Mutations in an antibody Fv directed at a RidA family protein

The starting design was an antibody Fv modelled against two loops of a RidA family protein from Actinomycetes. All structures and changes in binding described here came from computation, not from measurement.

Target sequence: MPVIDYLKPEKLYRPRGFVHVTVSTGARAIHVGGQISIDVEGEFQHVGDYRGQMNLAMANLFNAVEGAGASLADIARIGIYVVDYGPEADAAVFAGFGDAVAEREFRTPALVLLGVSALGHQHALVEVDGVAYA

Starting design: VH: QVELVQSGAEVKKPGESLKISCKGSGYISDYKYRGWVRQAPGKGLEWMGIINLDKGNTRYSPSFQGQVTISADKSISTAYLQWSSLKASDTAMYYCATAKTGLGPYDYWGQGTLVTVSS VL: DIALTQPASVSGSPGQSITISCTGTSSNVASIFVFSWYQQHPGKAPKLMIYDDDERPSGVSNRFSGSKSGNTASLTISGLQAEDEADYYCSSYDFPYERTVFGGGTKLTVL

Predicted complex (target, then binder):
Amino acid sequence: MPVIDYLKPEKLYRPRGFVHVTVSTGARAIHVGGQISIDVEGEFQHVGDYRGQMNLAMANLFNAVEGAGASLADIARIGIYVVDYGPEADAAVFAGFGDAVAEREFRTPALVLLGVSALGHQHALVEVDGVAYA
Amino acid sequence: QVELVQSGAEVKKPGESLKISCKGSGYISDYKYRGWVRQAPGKGLEWMGIINLDKGNTRYSPSFQGQVTISADKSISTAYLQWSSLKASDTAMYYCATAKTGLGPYDYWGQGTLVTVSS
Amino acid sequence: DIALTQPASVSGSPGQSITISCTGTSSNVASIFVFSWYQQHPGKAPKLMIYDDDERPSGVSNRFSGSKSGNTASLTISGLQAEDEADYYCSSYDFPYERTVFGGGTKLTVL
């Protein structure tokens, strides 16, 4: 079931490019574990490339949601985790996010974006997770 | 069945170069990965690295990174292991093995190539 | 980085069951080990006996079974036969570092 509300409550600051709250009514809670820039054969792609890694990680998140029998409109929350987050990484991650959604019907739900010191793979610079309700 | 046939035994001196081969045949279309494993005399198995025959990309164990070169010729289903300058400590049996994914497991193994490096 | 530790040797009599252990340790905070087992007779190439902790490839006798408890894998050989005398290696993939690791090997002697 699609997200039914994308909220920017008045008692919270005005967000830019996302919403603070998403509201869902689907009976199945679909939790997608962390996705990184690994292809279906288990090979890491886009070493050193924040943009390429963000794009593939998001594609993997989308494939996981669809594999669970849901659609992208069912995605209620996204987590984004970035190694050595700074101005250059931010720009590259933003561009990669745009690449991933360019061909898709997608509205950005509630999200969190964090800088981290490392991820669970030696080449991973970006990891994403998500929750959908169908 | 998948079969891996390796090149014959080699006797070399320190400092010489060497390239050994591992040719696949049979029902190998799903087995696009070729790994190399060293076994020194009387010792255990040591993973050296792996190559994707379709893409040509490689990964190496840290112990072997920069010490050997893994390559392949997809057109003849053959992987290679190469040294530019052999050391006596390279004396070992070298196995190739194949897998469906880069994570293993290694389903089929070649017969091994014995490399002896002595002064 | 992961490391796999096996006993150097085990022994058993024909008809008995024996178990070979393999314990994974890691310098990382959390590691999930997925184990494979290989049999190697003297002078021969290794042969895959168990993968994904407990799965047997086609053609491997059901006398061989695998299991895992915590970070320790076990290879169990029931109805021990003289031909089972070999070296046995556990293996696991170190996902963060994209490499395969082998245990030190266990020599099985059938008395």
């Amino acid at each position: 079931m699609p997200v039914i509300d994308y909220l920017k409550p008045e008692k919270l600051y005005r967000p830019r490019g996302f919403v603070h709250v998403t509201v869902s009514t689907g009976a199945r809670a679909i939790h997608v574990g962390g996705q990184i820039s690994i292809d279906v054969e288990g090979e890491f792609q886009h070493v050193g490339d924040y943009r390429g890694q963000m794009n593939l990680a998001m594609a993997n998140l989308f494939n996981a949601v669809e594999g669970a029998g849901a659609s992208l409109a069912d995605i209620a929350r996204i987590g984004i985790y970035v190694v050595d987050y700074g101005p250059e990484a931010d720009a590259a991650v933003f561009a990669g996010f745009g690449d991933a959604v360019a061909e898709r019907e997608f509205r950005t739900p509630a999200l969190v974006l964090l800088g981290v010191s490392a991820l669970g793979h030696q080449h991973a610079l970006v990891e994403v997770d998500g929750v959908a309700y169908a | 069945q998948v079969e891996l046939v390796q090149s014959g035994a080699e006797v070399k001196k320190p400092g010489e170069s060497l390239k050994i081969s591992c040719k696949g045949s049979g029902y190998i279309s799903d087995y696009k990965y070729r790994g190399w494993v060293r076994q020194a005399p009387g010792k255990g198995l040591e993973w050296m690295g792996i190559i994707n025959l379709d893409k040509g990309n490689t990964r190496y164990s840290p112990s072997f990174q920069g010490q050997v070169t893994i390559s392949a010729d997809k057109s003849i289903s053959t992987a290679y292991l190469q040294w530019s300058s052999l050391k006596a400590s390279d004396t070992a049996m070298y196995y190739c093995a194949t897998a469906k994914t880069g994570l293993g497991p290694y389903d089929y193994w070649g017969q091994g190539t014995l490399v002896t490096v002595s002064s | 980085d992961i490391a796999l530790t096996q006993p150097a040797s085990v022994s058993g009599s024909p008809g008995q069951s024996i178990t070979i252990s393999c314990t994974g340790t890691s310098s990382n905070v959390a590691s999930i080990f997925v184990f494979s087992w290989y049999q190697q007779h003297p002078g021969k190439a290794p042969k895959l006996m168990i993968y994904d902790d407990d799965e047997r490839p086609s053609g491997v006798s059901n006398r061989f079974s695998g299991s895992k408890s915590g970070n320790t894998a076990s290879l169990t050989i029931s109805g021990l036969q003289a031909e089972d005398e070999a070296d046995y290696y556990c293996s696991s993939y170190d996902f963060p570092y994209e490499r395969t690791v082998f245990g030190g090997g266990t020599k099985l002697t059938v008395l």

Binder residues carry the prefix H: (heavy chain) or L: (light chain), and target residues have none. Numbering is sequential along each chain and follows no antibody scheme.

The heavy chain faced an acidic loop. H:K32 formed a salt bridge with E41, and H:K55 did so with D39, E41 and E43. H:Y33, H:N52 and H:N57 hydrogen-bonded to E43, and H:L103 lay against G42. In the light chain, L:F95 rested on I36, I38 and H121, while L:P96, L:Y97 and L:E98 followed the second loop from G120 to H123.

Step 1. L:Y93D replaced a CDR-L3 tyrosine that had no stable contact with the target. The mutation was expected to lower affinity, and the starting design remained the incumbent. The mutant could not be placed reliably, so its contacts offered no explanation. The ring may have supported the loop from within the antibody.

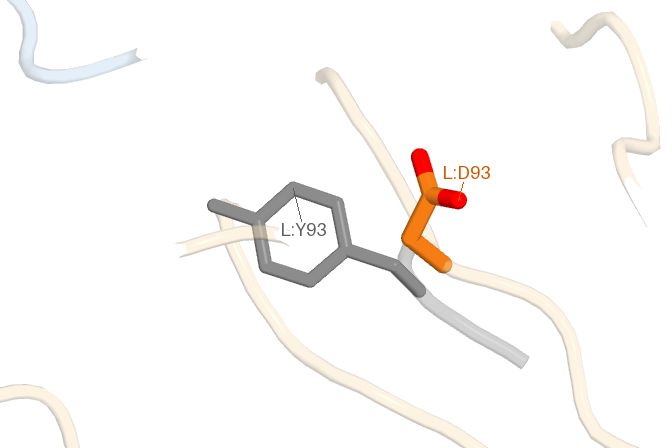
L:Y93D is shown with the old side chain gray and the new one orange; target residues, blue in the close-ups, are too distant to appear here. Dashes in these pictures mark polar contacts in a single prediction; the description keeps to bonds found in a majority of the models.

Step 2. L:P96Y changed a CDR-L3 proline that lay against G120 and shared a backbone hydrogen bond with Q122. Modelling suggested better binding, and the mutant became the incumbent. The tyrosine kept the backbone bond and spread across G120, H121 and Q122. Its broad ring probably covered loop surface that proline could not reach.

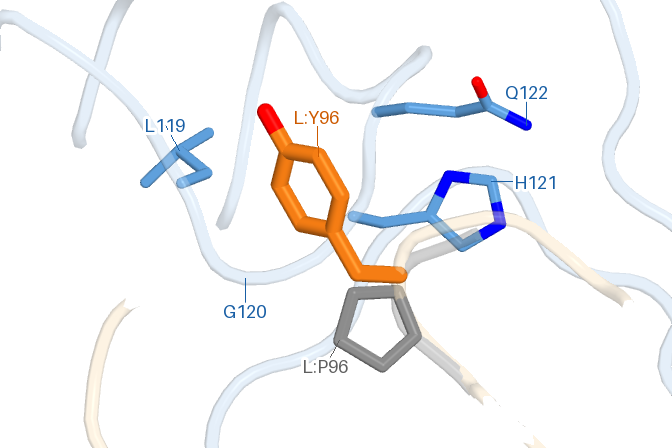
L:P96Y is shown beside target residues L119, G120, H121 and Q122.

Step 3. H:G102V added a side chain at a CDR-H3 position that only grazed E41. Binding was predicted to improve if this mutation was introduced, and it was carried forward. The valine lay against G42 and E43, its backbone hydrogen-bonded to that of E41, and neighbouring H:T101 settled onto E41. A small branched residue plausibly filled the space beside G42, which has no side chain, while also stiffening CDR-H3.

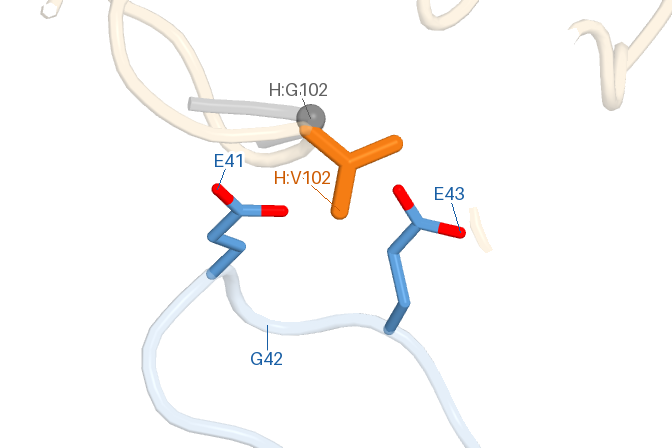
H:G102V is shown with target residues E41, G42 and E43.

Step 4. H:N57D and H:L103I together altered a CDR-H2 hydrogen-bond partner of E43 and the CDR-H3 leucine resting on G42. With both, the modelled binder appeared to bind less tightly, and the incumbent stood. The aspartate put a negative charge near E43, and the isoleucine scarcely reached G42. Repulsion, looser packing or both could have been responsible.

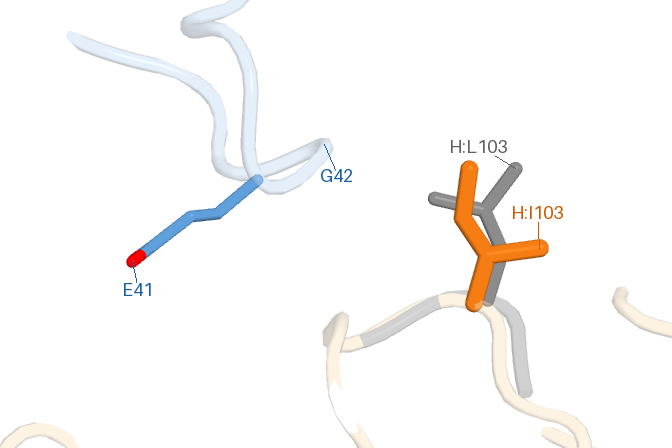
H:L103I is shown with target residues E41 and G42.

Step 5. H:T101H and L:Y97N replaced the CDR-H3 threonine lying on E41 and a CDR-L3 tyrosine that by then only brushed Q122. The pair was expected to lower affinity and was dropped. The histidine made marginal contact with V40 and E41, the asparagine remained at the fringe of Q122, and L:E98 lost a hydrogen bond to Q122. Both loops seemed to be held more loosely, so neither mutation could be singled out.

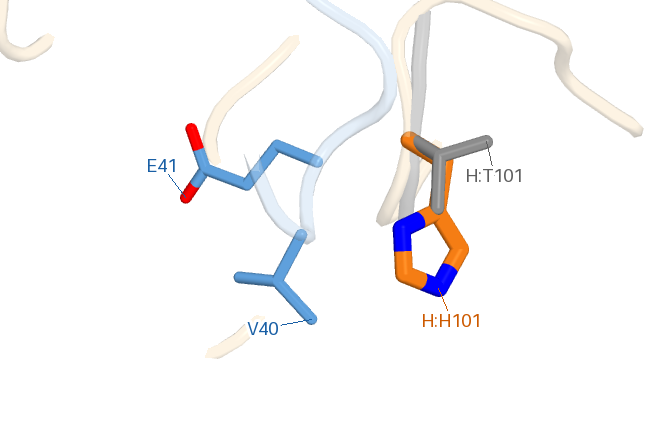
H:T101H is shown near target residues V40 and E41.

Step 6. H:R59V removed a CDR-H2 arginine in slight contact with E43 and F44. The calculation suggested essentially unchanged binding, and the incumbent was retained. The valine made no lasting contact. The arginine had apparently contributed little, although its charge complemented the acidic loop.

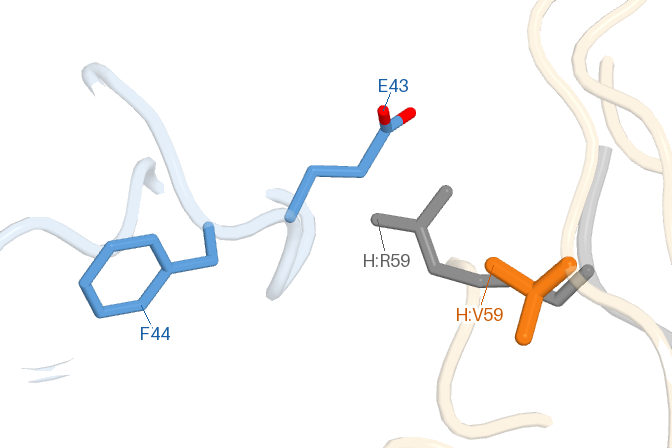
H:R59V is shown with target residues E43 and F44.

Step 7. H:Y33F removed the hydroxyl from a CDR-H1 tyrosine that lay against E41 and E43 and hydrogen-bonded to both, while H:R59Y replaced the arginine skimming E43 and F44. If both were introduced, binding was predicted to improve, and the double mutant became the incumbent. H:F33 kept the packing without the hydrogen bonds, and H:Y59 both pressed on E43 and hydrogen-bonded to it. H:N52 also gained packing on E43, and L:E98 a hydrogen bond to H123. Fuller enclosure of E43 was a likely reason, but neither mutation was tested alone.

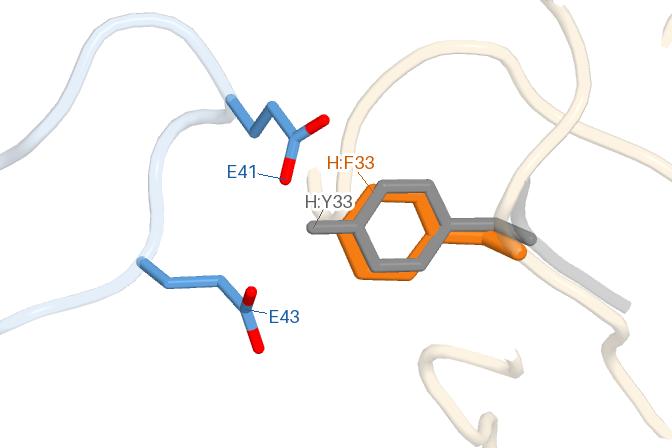
H:Y33F is shown with target residues E41 and E43.

Step 8. H:T101L and L:Y96G changed the threonine on E41 and the tyrosine spanning G120 to Q122. With these mutations, the binder appeared in the model to bind far less tightly, and they were discarded. The leucine still rested on E41, whereas the glycine kept only the backbone bond to Q122. L:Y97 exchanged its backbone hydrogen bond to Q122 for packing, and H:L103 lost its packing on G42. Removal of the ring was a plausible cause, though the leucine may have contributed.

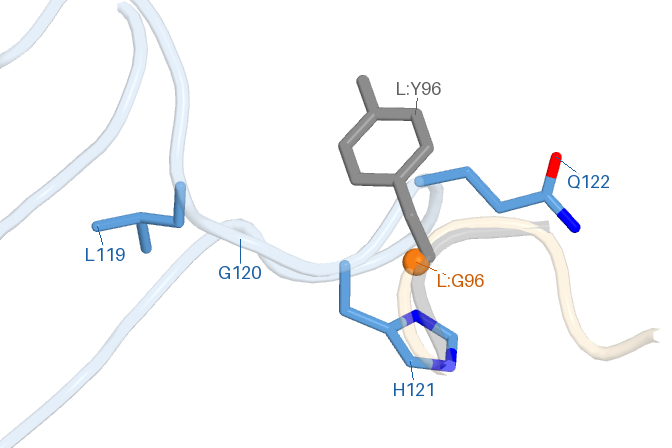
L:Y96G is shown beside target residues L119 to Q122.

Step 9. L:Y96L alone replaced the same tyrosine over G120, H121 and Q122. It was expected to reduce affinity and was not kept. The leucine preserved the backbone bond and covered G120 and H121, but no longer lay against Q122, and L:Y97 lost its backbone hydrogen bond to that residue. Hydrophobicity alone seemed insufficient here, and the reach of a flat ring probably mattered.

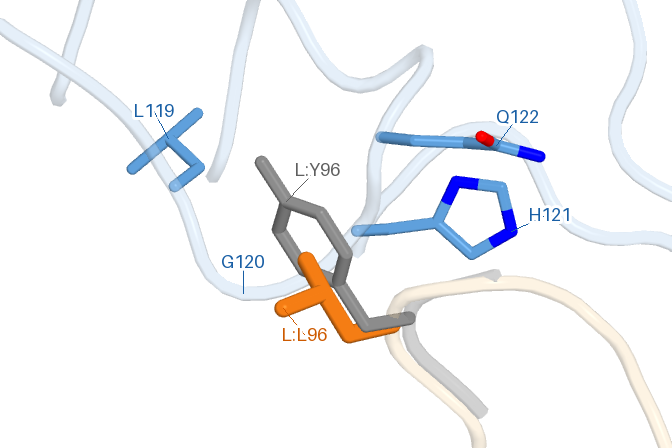
L:Y96L is shown beside target residues L119 to Q122.

Step 10. H:Y106F took the hydroxyl from a CDR-H3 tyrosine with no persistent target contact. Modelling suggested much the same binding, and the incumbent stayed. The phenylalanine also made no persistent contact, consistent with a position outside the interface.

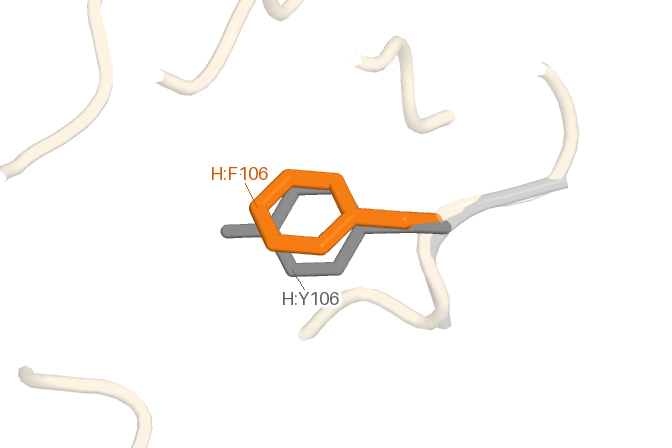
H:Y106F is shown with no target residue near enough to be drawn.

Step 11. H:Y59N and L:Y96N replaced two tyrosines, one bonded to and resting on E43, the other covering G120 to Q122. Binding was predicted to weaken greatly if both were introduced, and neither was adopted. H:N59 lost hold of E43. L:N96 touched H121 and Q122 and added a hydrogen bond to the Q122 backbone, but left G120 uncovered. L:Y97 and L:E98 lost their hydrogen bonds to Q122, and H:N52 its packing on E43. The new polar contacts, including a salt bridge from H:K55 to E43, apparently could not substitute for two rings.

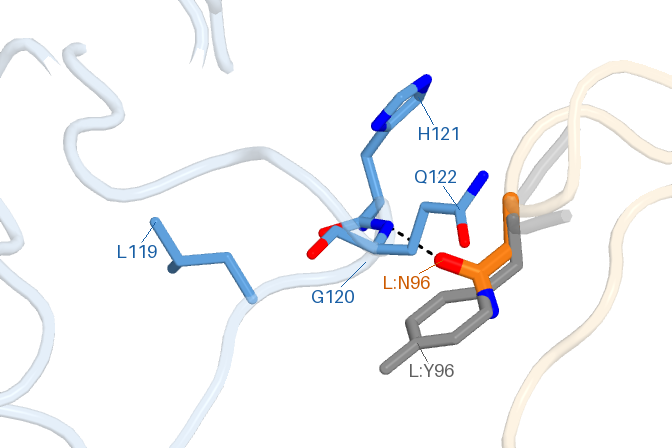
L:Y96N is shown beside target residues L119 to Q122.

Step 12. H:K55H changed a CDR-H2 lysine whose only salt bridge in the incumbent was with D39. With histidine, the modelled binder appeared to bind about as tightly, and the lysine was retained. The histidine merely grazed E43. The lost bridge was probably worth little, as is common for charge pairs exposed to water.

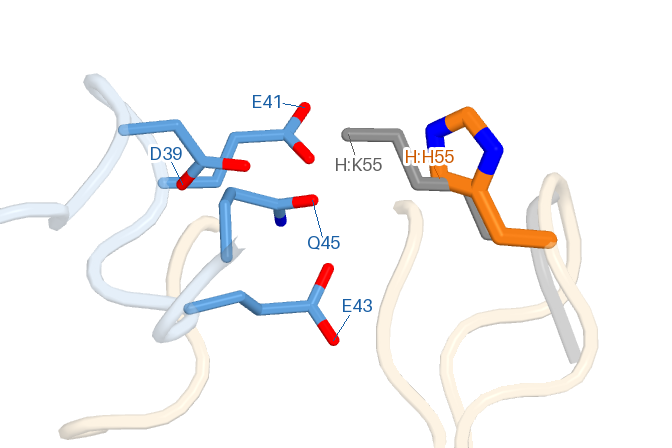
H:K55H is shown with target residues D39, E41, E43 and Q45.

Step 13. L:F95S removed the CDR-L3 ring resting on I36, I38 and H121. The mutation was expected to lower affinity and was set aside. The serine only just reached H121, and L:E98 lost its hydrogen bond to H123. A small polar side chain presumably left the hydrophobic patch formed by the two isoleucines uncovered.

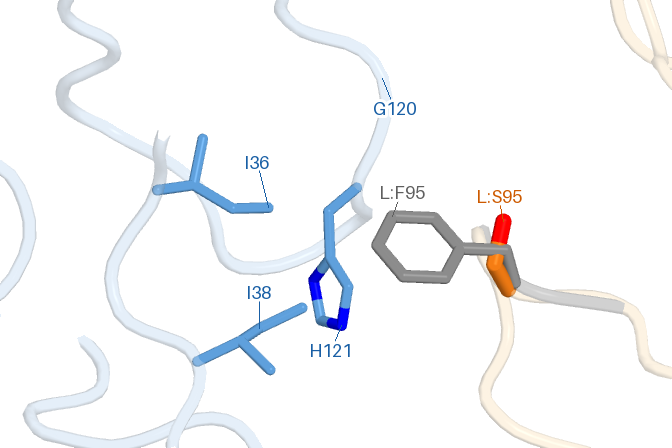
L:F95S is shown with target residues I36, I38, G120 and H121.

Step 14. H:F33R replaced the CDR-H1 ring lying against E41 and E43. The calculation suggested much poorer binding, and the incumbent stood. The arginine formed salt bridges with both glutamates and still lay on E41, but packing on E43 was lost, as was the backbone bond between H:V102 and E41. Charge pairing probably failed to repay the disturbed fit and the cost of stripping water from the arginine.

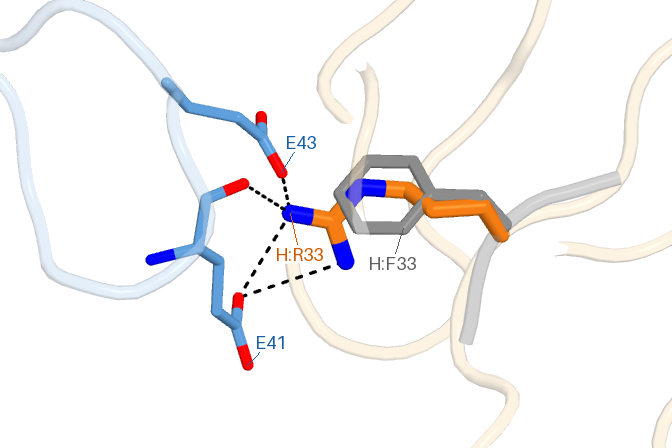
H:F33R is shown with target residues E41 and E43.

Step 15. H:Y59M replaced the tyrosine bonded to E43, and H:V102G reverted the valine on G42 and E43. If both were made, binding was predicted to weaken sharply, so the pair was rejected. The methionine found no stable contact, and the glycine kept only the backbone bond to E41. H:T101 lost its packing on E41 and L:E98 its bond to H123, while acidic H:D54 came close to E41. H:K55 gained a salt bridge with E43. The result agreed with the benefit of valine in step 3, although the share due to each mutation was unresolved.

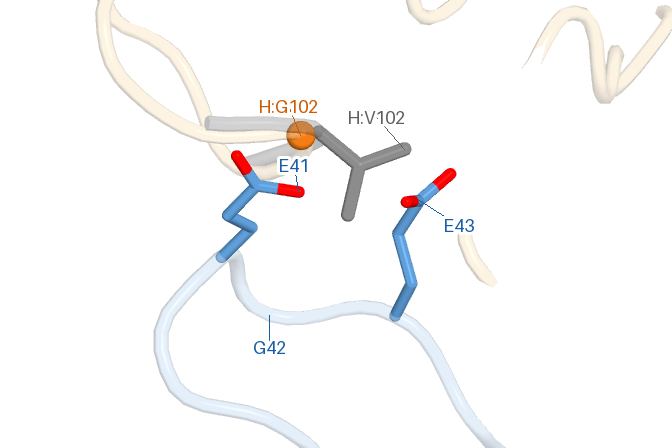
H:V102G is shown with target residues E41, G42 and E43.

Step 16. L:Y97F altered a CDR-L3 tyrosine that made a backbone hydrogen bond to Q122. With phenylalanine, the binder appeared in the model to bind about as tightly, and the incumbent was kept. The new residue touched Q122 only lightly, suggesting that neither the hydroxyl nor that bond was essential.

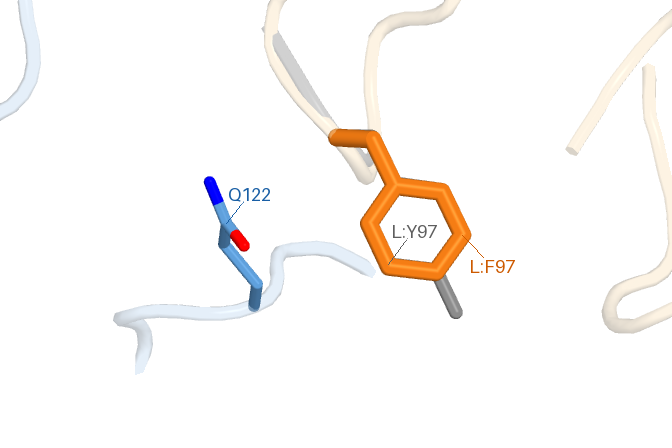
L:Y97F is shown with target residue Q122.

The best design carried H:Y33F, H:R59Y, H:G102V and L:P96Y. It was predicted to bind far better than the starting design, and its interface was modelled with moderate confidence.

Final design: VH: QVELVQSGAEVKKPGESLKISCKGSGYISDYKFRGWVRQAPGKGLEWMGIINLDKGNTYYSPSFQGQVTISADKSISTAYLQWSSLKASDTAMYYCATAKTVLGPYDYWGQGTLVTVSS VL: DIALTQPASVSGSPGQSITISCTGTSSNVASIFVFSWYQQHPGKAPKLMIYDDDERPSGVSNRFSGSKSGNTASLTISGLQAEDEADYYCSSYDFYYERTVFGGGTKLTVL

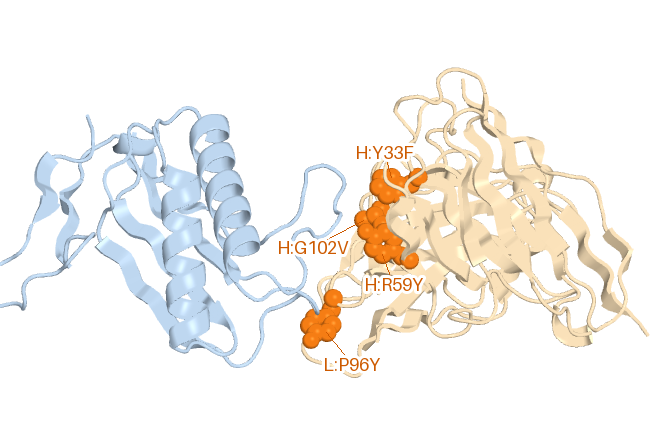
The final complex is shown with the target pale blue, the binder pale orange and the side chains that differ from the start as orange spheres.

Overall, the predictions favored close packing on both target loops, even the acidic one. In the light chain, they favored phenylalanine at L:95 over I36, I38 and H121, and tyrosine at L:96 across G120 to Q122, with L:E98 hydrogen-bonding alongside. In the heavy chain, they favored valine at H:102 against G42 and E43 and, as a pair, phenylalanine at H:33 and tyrosine at H:59 around E43, beside the neutral hydrogen-bond partners H:N52 and H:N57. Positions H:55, H:106 and L:97 each tolerated a modest substitution. The predictions disfavored smaller, nonaromatic residues at L:95 and L:96, glycine at H:102, aspartate at L:93 and, less certainly, a negative charge next to E43. They strongly disfavored trading the ring at H:33 for arginine, despite the salt bridges it offered.